Scientist: The target is a DUF5615 family PIN-like protein from an unclassified Dyadobacter.

Target sequence: MMRILADENIDYPVIRNLRELGFEVFSIMDMHQGEDDNFVLSVANELDCILLTNDKDFGDLVIRKQLPHKGVILLRLSSQSVTEISDVIVKILQTYSEQIINKFTLVSDTKIRIR

Starting antibody Fv: VH: EVKLHQSGAELVNPGASVKISCKAPGYNSFFEAMEWVKQRPGHGLEWIGEINNVLRKINYNEKFKDKATFTADTSSNTAYMQLSSLTSDDSAVYYCAKDIFLYWGQGTTVTVSS VL: DIELTQSPSSMYASLGERVTITCKASQDVKKRLNWFQQKPGKSPKTLIYHANNLDDGVPSRFSGSGSGQDYSLIISSLEFEDMGIYYCLQMSKNTSTFGGGTKLELK

Here is the predicted structure of the unmutated complex.
């Protein structure tokens, strides 16, 4: 089963939904957090997690600066619906499970780009 | 629902130590962090501290840093709090909690005999 | 350390009354503030997390509001089962702090 680290900008009800579906999800929010992006990425690496985030700055860290990672999913969705956001994440994890490992995946309303 | 199960009530002599366990559900080995809380009879809730396995940090409330010691066994989903040098002021119900305090244990009553 | 001042410390209220309990922090806690209800002999039960999110199974008459240093728990129409002690908790830093509690009793 794929391990996920949710950044602090992922709404907690989304995390709860993923956990209820059996995904192993760690949450920065459970860590009393305001830690910076470098710390979050280092935790994801140490825990062998794919990072789930809304923060576009992780693209800069892993694409431009080429910092090590085990996978990053950047969500750029217009929906604020917990159900819709959860469904998108589940679809990505189930459909692209092998393709997203060690990759930067941009998920928008209209497309999925895996680099 | 996730429920935390704590070890049973303790009746102990002054000066002794006690170790309270708190077990997360066993079907998912995920164990991120555990919080510990004290409540004396007729008093409010006091945060003792937390053990955070993801950050590899233990944060104590300064009031309890010489009283409480946290450990964890992530393979059994069990967190522990040891209370040392017990006095009558340590007689209380002790709770564990996780996931931003969304899930609580049932409480462990510690009674220090006089 | 961040101090939480919870008000009032106790109150009596009638069934159907709107009840407001406040929690003031000594500094900005960035909405990382939870509300709990505790009945005699029971563990605390979470009502509201992160200032204004209702936990699963909590009646809709409960709501939370606030930001920065000032937070409120509101019961829109008091019911008999709502008697108990209410606590706020902040978790915005490496340490957490409970408010002093508010005992809510039926008049």
């Amino acid at each position: 089963m794929m391990r996920i680290l949710a950044d602090e900008n992922i709404d907690y009800p989304v995390i709860r939904n993923l956990r209820e579906l059996g995904f192993e999800v760690f949450s920065i929010m459970d860590m009393h957090q305001g830690e910076d992006d470098n710390f979050v990425l280092s935790v994801a690496n140490e825990l062998d997690c794919i990072l789930l985030t809304n923060d576009k700055d992780f693209g800069d860290l892993v694409i431009r600066k080429q910092l090590p990672h085990k996978g990053v999913i950047l969500l750029r969705l217009s929906s604020q619906s917990v159900t819709e956001i959860s469904d998108v994440i589940v679809k990505i994890l189930q459909t692209y499970s092998e393709q997203i490992i060690n990759k930067f995946t941009l998920v928008s309303d209209t497309k999925i780009r895996i680099r | 629902e996730v429920k935390l199960h704590q070890s049973g009530a303790e009746l102990v002599n002054p000066g002794a130590s006690v170790k309270i366990s708190c077990k997360a559900p066993g079907y998912n080995s995920f164990f991120e962090a555990m919080e510990w809380v004290k409540q004396r009879p007729g008093h409010g809730l006091e945060w003792i501290g937390e053990i955070n396995n993801v950050l590899r940090k233990i944060n104590y409330n300064e009031k309890f840093k010489d009283k409480a010691t946290f450990t964890a066994d992530t393979s059994s989903n069990t967190a522990y709090m040891q209370l040392s040098s017990l006095t009558s002021d340590d007689s209380a119900v002790y709770y564990c909690a996780k996931d931003i305090f969304l899930y609580w244990g049932q409480g462990t009553t510690v009674t220090v005999s006089s | 350390d961040i101090e939480l001042t919870q008000s009032p410390s106790s109150m009596y209220a009638s069934l159907g009354e709107r009840v407001t309990i406040t929690c003031k922090a000594s500094q900005d806690v960035k909405k990382r503030l939870n509300w709990f209800q505790q009945k005699p002999g029971k563990s605390p039960k979470t009502l509201i997390y992160h200032a204004n999110n209702l936990d699963d199974g909590v009646p809709s008459r409960f709501s939370g509001s606030g930001s920065g240093q000032d937070y409120s728990l509101i019961i829109s129409s008091l019911e008999f089962e709502d008697m108990g002690i209410y606590y706020c908790l902040q978790m915005s830093k490496n340490t957490s702090t409970f408010g002093g509690g508010t005992k809510l009793e039926l008049k």

Colleague: Every structure and outcome here is computed, and none is measured.

Scientist: With H: and L: marking the antibody's heavy and light chains, each numbered sequentially, and target residues unprefixed, what does L:Thr95Met do?

Colleague: It is predicted to be tolerated, with no real gain. The starting design has no reliably modelled placement on the target, and the new methionine in CDR-L3 only grazes His32. The start remains the running best.

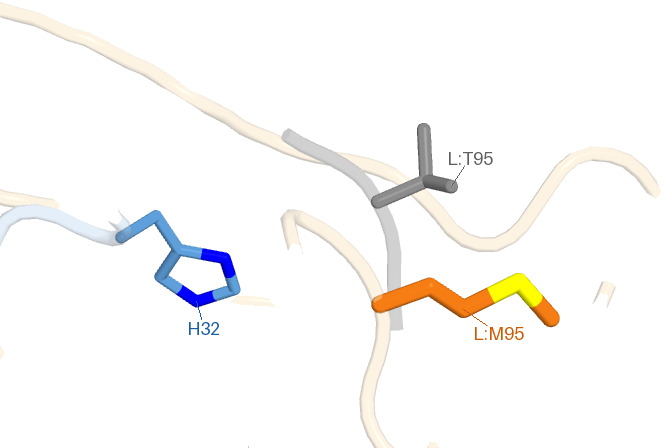
L:Thr95Met near target His32, with the old side chain gray, the new one orange and the target blue. These views use one predicted model apiece and draw its polar contacts as dashes; the discussion ignores those that don't recur across predictions.

Scientist: What about L:Ser92Lys, in the same loop?

Colleague: Predicted binding is about the same. The change adds length and positive charge, but the placement is uncertain with either residue, so no partner can be assigned. It is not kept.

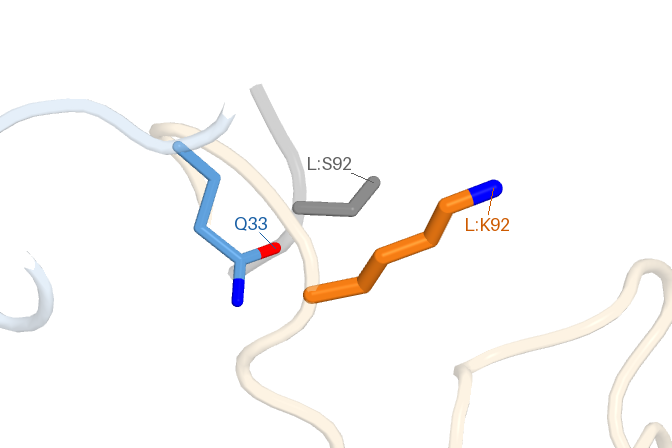
L:Ser92Lys with target Gln33.

Scientist: How does H:Asp99Gly + L:Tyr49Val fare?

Colleague: The pair makes little difference in silico and is dropped. It removes an acid from CDR-H3 and an aromatic ring from the light framework. With no dependable pose before or after, this says little about what either position needs.

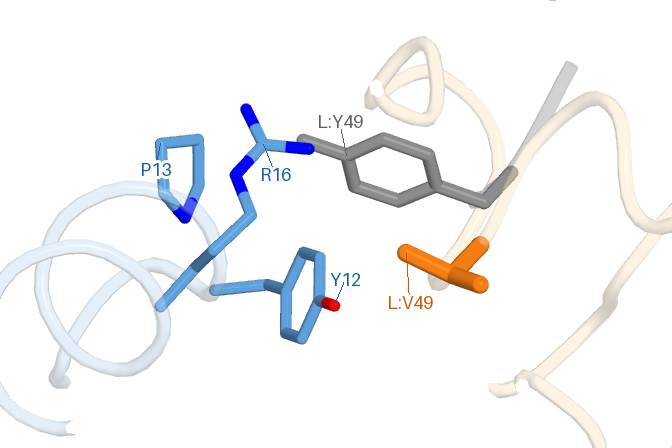
L:Tyr49Val with target Tyr12, Pro13 and Arg16.

Scientist: And H:Leu55Pro?

Colleague: That is predicted to bind worse, so the start stays. Proline restricts the backbone and might distort CDR-H2, but both poses are unreliable and contacts cannot explain the loss.

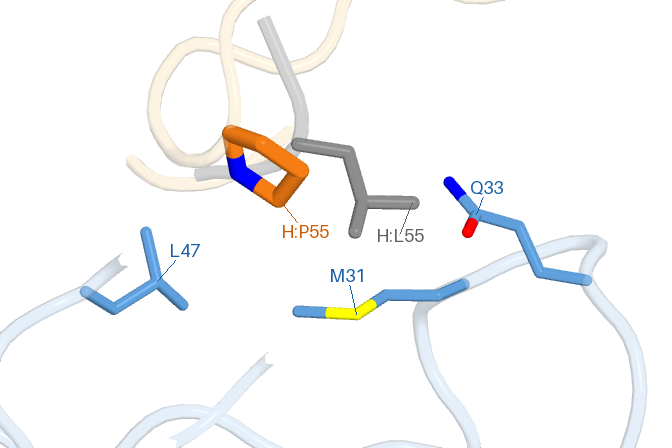
H:Leu55Pro with target Met31, Gln33 and Leu47, the old binder laid onto the new pose.

Scientist: What happens with L:Asn53Tyr?

Colleague: It is predicted to be advantageous and becomes the running best. Where the asparagine in CDR-L2 has no trustworthy placement, the tyrosine rests against Pro13 in a target helix. Aromatic faces pair well with proline rings, so this contact plausibly helps settle the antibody on the target.

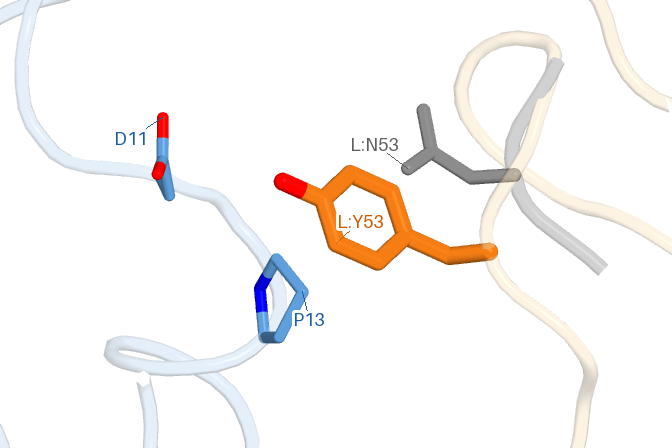
L:Asn53Tyr with target Asp11 and Pro13.

Scientist: On that background, what comes of H:Asp99Glu + L:Asp56Asn?

Colleague: This design is expected to be a much stronger binder, and both changes enter the running best. In CDR-H3, H:Asp99 only brushes Tyr12 and Arg19, whereas the longer glutamate forms a salt bridge with Arg19. In CDR-L2, L:Asp56 has a salt bridge with Arg16 but also lies near the negative Glu20. The neutral asparagine gives up both the attraction and the likely repulsion, touching those residues lightly.

Elsewhere, H:Glu50 now lies against His32 and hydrogen bonds to it, and H:Arg56 gains a salt bridge with Glu46. Better charge matching is a reasonable inference, but neither change can take the credit alone.

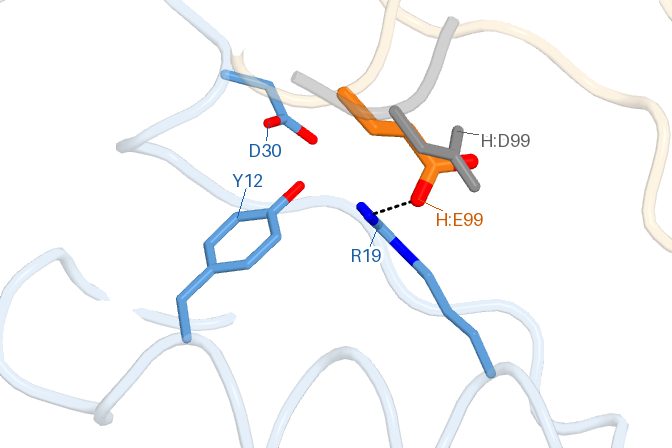
H:Asp99Glu with target Tyr12, Arg19 and Asp30.

Scientist: What does L:Ser96Gly do?

Colleague: It underperforms the running best in silico and is discarded. The serine in CDR-L3 hydrogen bonds to His32, while glycine makes no lasting contact. The H:Arg56 bridge to Glu46 also disappears, as does the contact of L:Tyr49 with Arg16. Glycine may loosen the loop and disturb the wider fit.

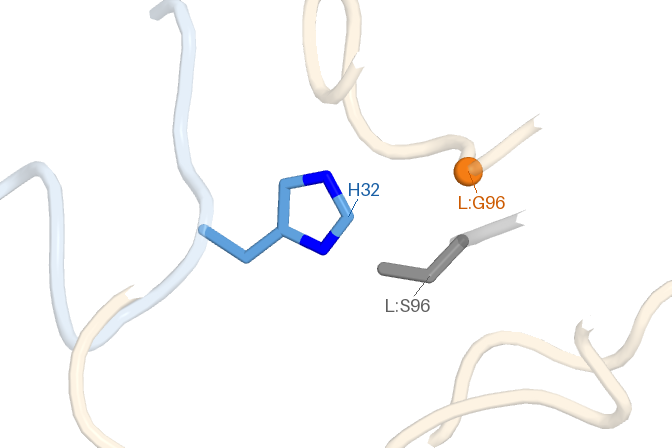
L:Ser96Gly with target His32.

Scientist: How about H:Asn52Val?

Colleague: The variant is predicted to bind better and takes over as the running best. The asparagine in CDR-H2 only skims Asp30 and Met31, but valine nestles against Met31, a nonpolar side chain that probably prefers a nonpolar neighbor. The gain comes despite losing the H:Arg56 bridge to Glu46 and the L:Ser96 hydrogen bond to His32. Neither looks indispensable, so their loss may not fully explain the previous step.

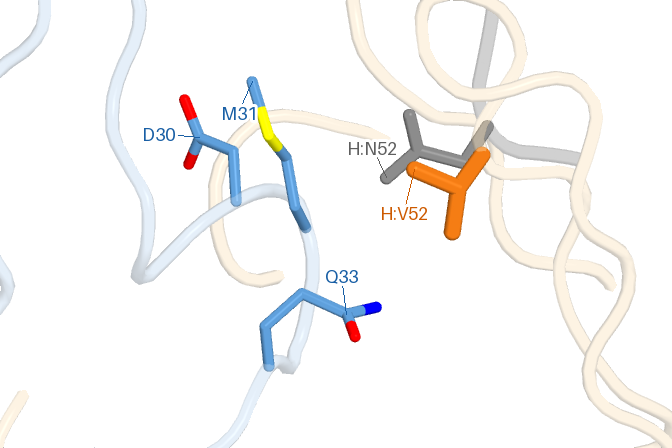
H:Asn52Val with target Asp30, Met31 and Gln33.

Scientist: What is the effect of H:Asn28His?

Colleague: It is predicted to be neutral and is not carried forward. The asparagine in CDR-H1 has no consistent contact, and histidine leans on Arg19. An added contact evidently need not improve a design.

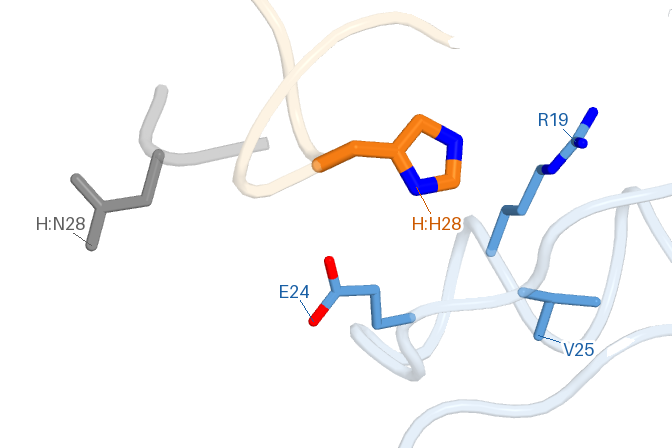
H:Asn28His with target Arg19, Glu24 and Val25, the old binder laid onto the new pose.

Scientist: And L:Asn56Ser?

Colleague: The prediction is essentially unchanged, so asparagine stays. It lightly touches Arg16 and Glu20, while serine grazes just Arg16. Either uncharged polar residue seems adequate beside these opposite charges.

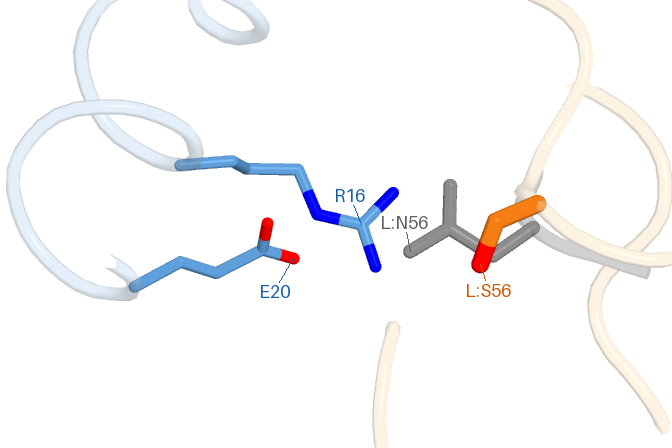
L:Asn56Ser with target Arg16 and Glu20.

Scientist: What follows from H:Ile100Met?

Colleague: A weaker binder is expected, and isoleucine is retained. Both residues sit against Tyr12 and Met29 from CDR-H3. With methionine, L:Lys93 gains a backbone hydrogen bond with His32, but H:Lys57 loses its hydrogen bond to Gln33 and L:His50 comes away from Tyr12. The branched, stiffer isoleucine may support the surrounding fit better than a long, flexible chain.

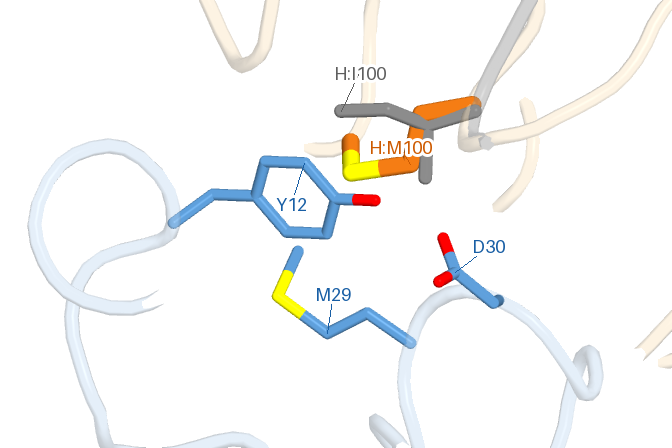
H:Ile100Met with target Tyr12, Met29 and Asp30.

Scientist: How does L:Asn94Thr compare?

Colleague: It comes out level in silico, leaving the running best in place. Asparagine and threonine both make only glancing contact with His32, so this CDR-L3 side chain appears to contribute little.

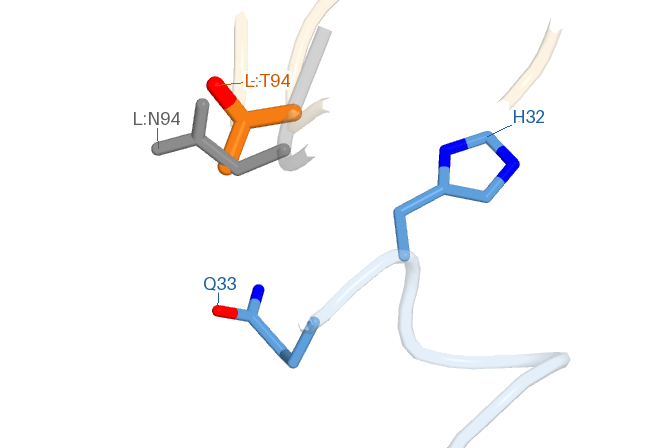
L:Asn94Thr with target His32 and Gln33.

Scientist: What about L:Tyr49Trp?

Colleague: That is predicted to be severely damaging and is rejected. This framework tyrosine lies against Tyr12, Pro13 and Arg16, and tryptophan keeps Tyr12 and Pro13 but loses Arg16. Although L:Arg32 gains a salt bridge with Glu8, the heavy chain suffers: H:Glu32 loses its hydrogen bond to the Ser27 backbone, H:Val54 leaves Met31, and H:Leu55 leaves Gln33.

The larger ring may shift the whole antibody. Valine here shows no such cost earlier, but that is in a paired change on a design with no settled pose to disrupt.

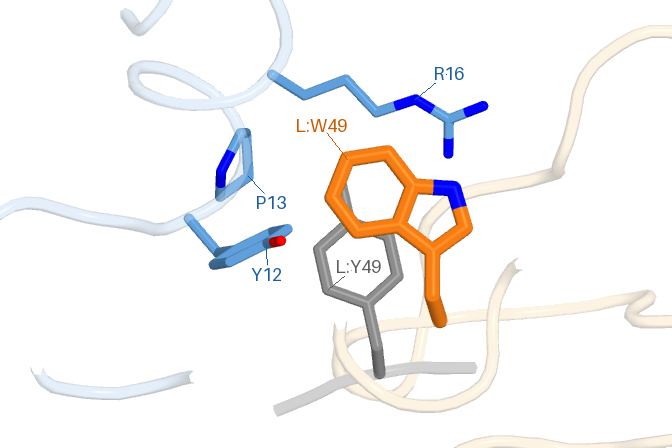
L:Tyr49Trp with target Tyr12, Pro13 and Arg16.

Scientist: And L:Asn94Gly?

Colleague: It is predicted to be tolerated, without benefit, and is not adopted. Glycine brushes His32 much as asparagine does. Together with the threonine result, this suggests the side chain is dispensable.

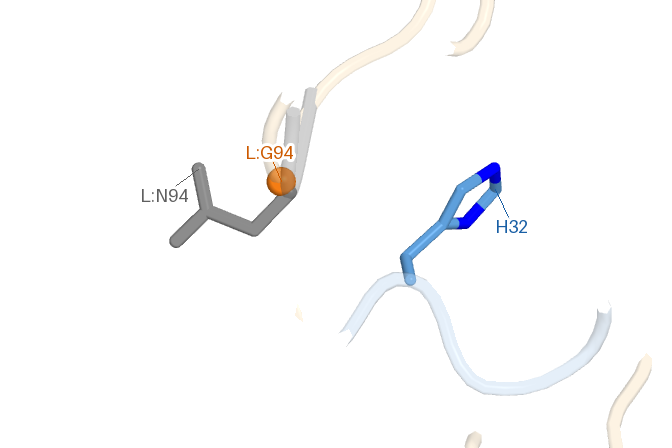
L:Asn94Gly with target His32.

Scientist: What does H:Leu55Ser + L:Arg32Ser do?

Colleague: The pair is predicted to bind far worse, so the running best stands. H:Leu55 in CDR-H2 covers Met31, Gln33 and Val43, while L:Arg32 in CDR-L1 hydrogen bonds to the Glu8 backbone and lies along Met29. Neither serine maintains a contact, presumably being too short. H:Lys57 also loses its bond to Gln33, and L:His50 its contact with Tyr12. The damage cannot be apportioned between the changes, though the earlier proline result also favors leucine at H:55.

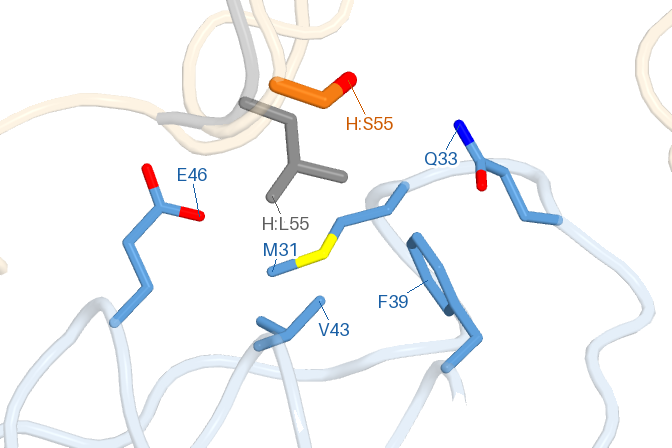
H:Leu55Ser with target Met31, Gln33, Phe39, Val43 and Glu46.

Scientist: Which design is best overall?

Colleague: The one carrying H:Asn52Val + H:Asp99Glu + L:Asn53Tyr + L:Asp56Asn. It is predicted to bind far better than the start, with a confidently modelled interface.

Its sequence: VH: EVKLHQSGAELVNPGASVKISCKAPGYNSFFEAMEWVKQRPGHGLEWIGEIVNVLRKINYNEKFKDKATFTADTSSNTAYMQLSSLTSDDSAVYYCAKEIFLYWGQGTTVTVSS VL: DIELTQSPSSMYASLGERVTITCKASQDVKKRLNWFQQKPGKSPKTLIYHANYLDNGVPSRFSGSGSGQDYSLIISSLEFEDMGIYYCLQMSKNTSTFGGGTKLELK

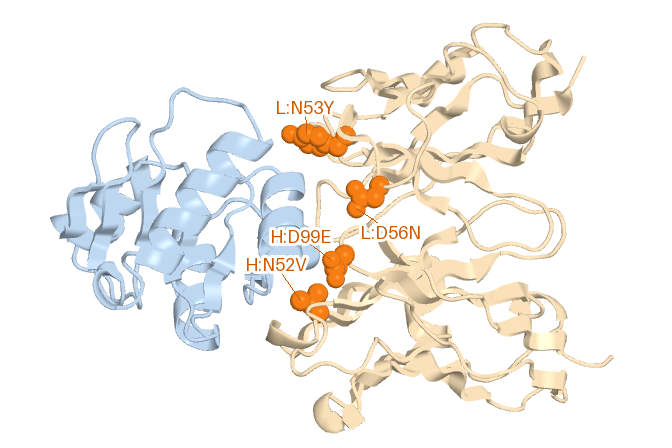
The whole final complex, with the target pale blue, the binder pale orange and side chains that differ from the start as orange spheres.

Scientist: So what does this target want from a binder?

Colleague: The predictions favor well-fitted aromatic and aliphatic side chains around Tyr12, Pro13 and Met29. L:Tyr49 and L:Tyr53 meet Pro13, with L:Tyr53 also hydrogen bonding to Asp11, while H:Ile100, H:Leu102 and L:His50 gather around Tyr12. Met31 draws another nonpolar cluster, made of H:Val52, H:Val54 and H:Leu55.

The target's arginines take acidic partners: H:Glu99 and H:Glu32 for Arg19, and L:Asp55 for Arg16. Further polar links join H:Glu50 to His32, H:Lys57 to Gln33, L:Lys30 to Glu35 and L:Arg32 to the Glu8 backbone, though none of these residues is changed on its own. An uncharged residue suits L:56, near Glu20, and L:94 is permissive.

The predictions argue against tryptophan at L:49, methionine at H:100, glycine at L:96, proline at H:55, and shortening H:Leu55 and L:Arg32 together. They favor side chains sized to their own patch that leave the rest of the interface in place.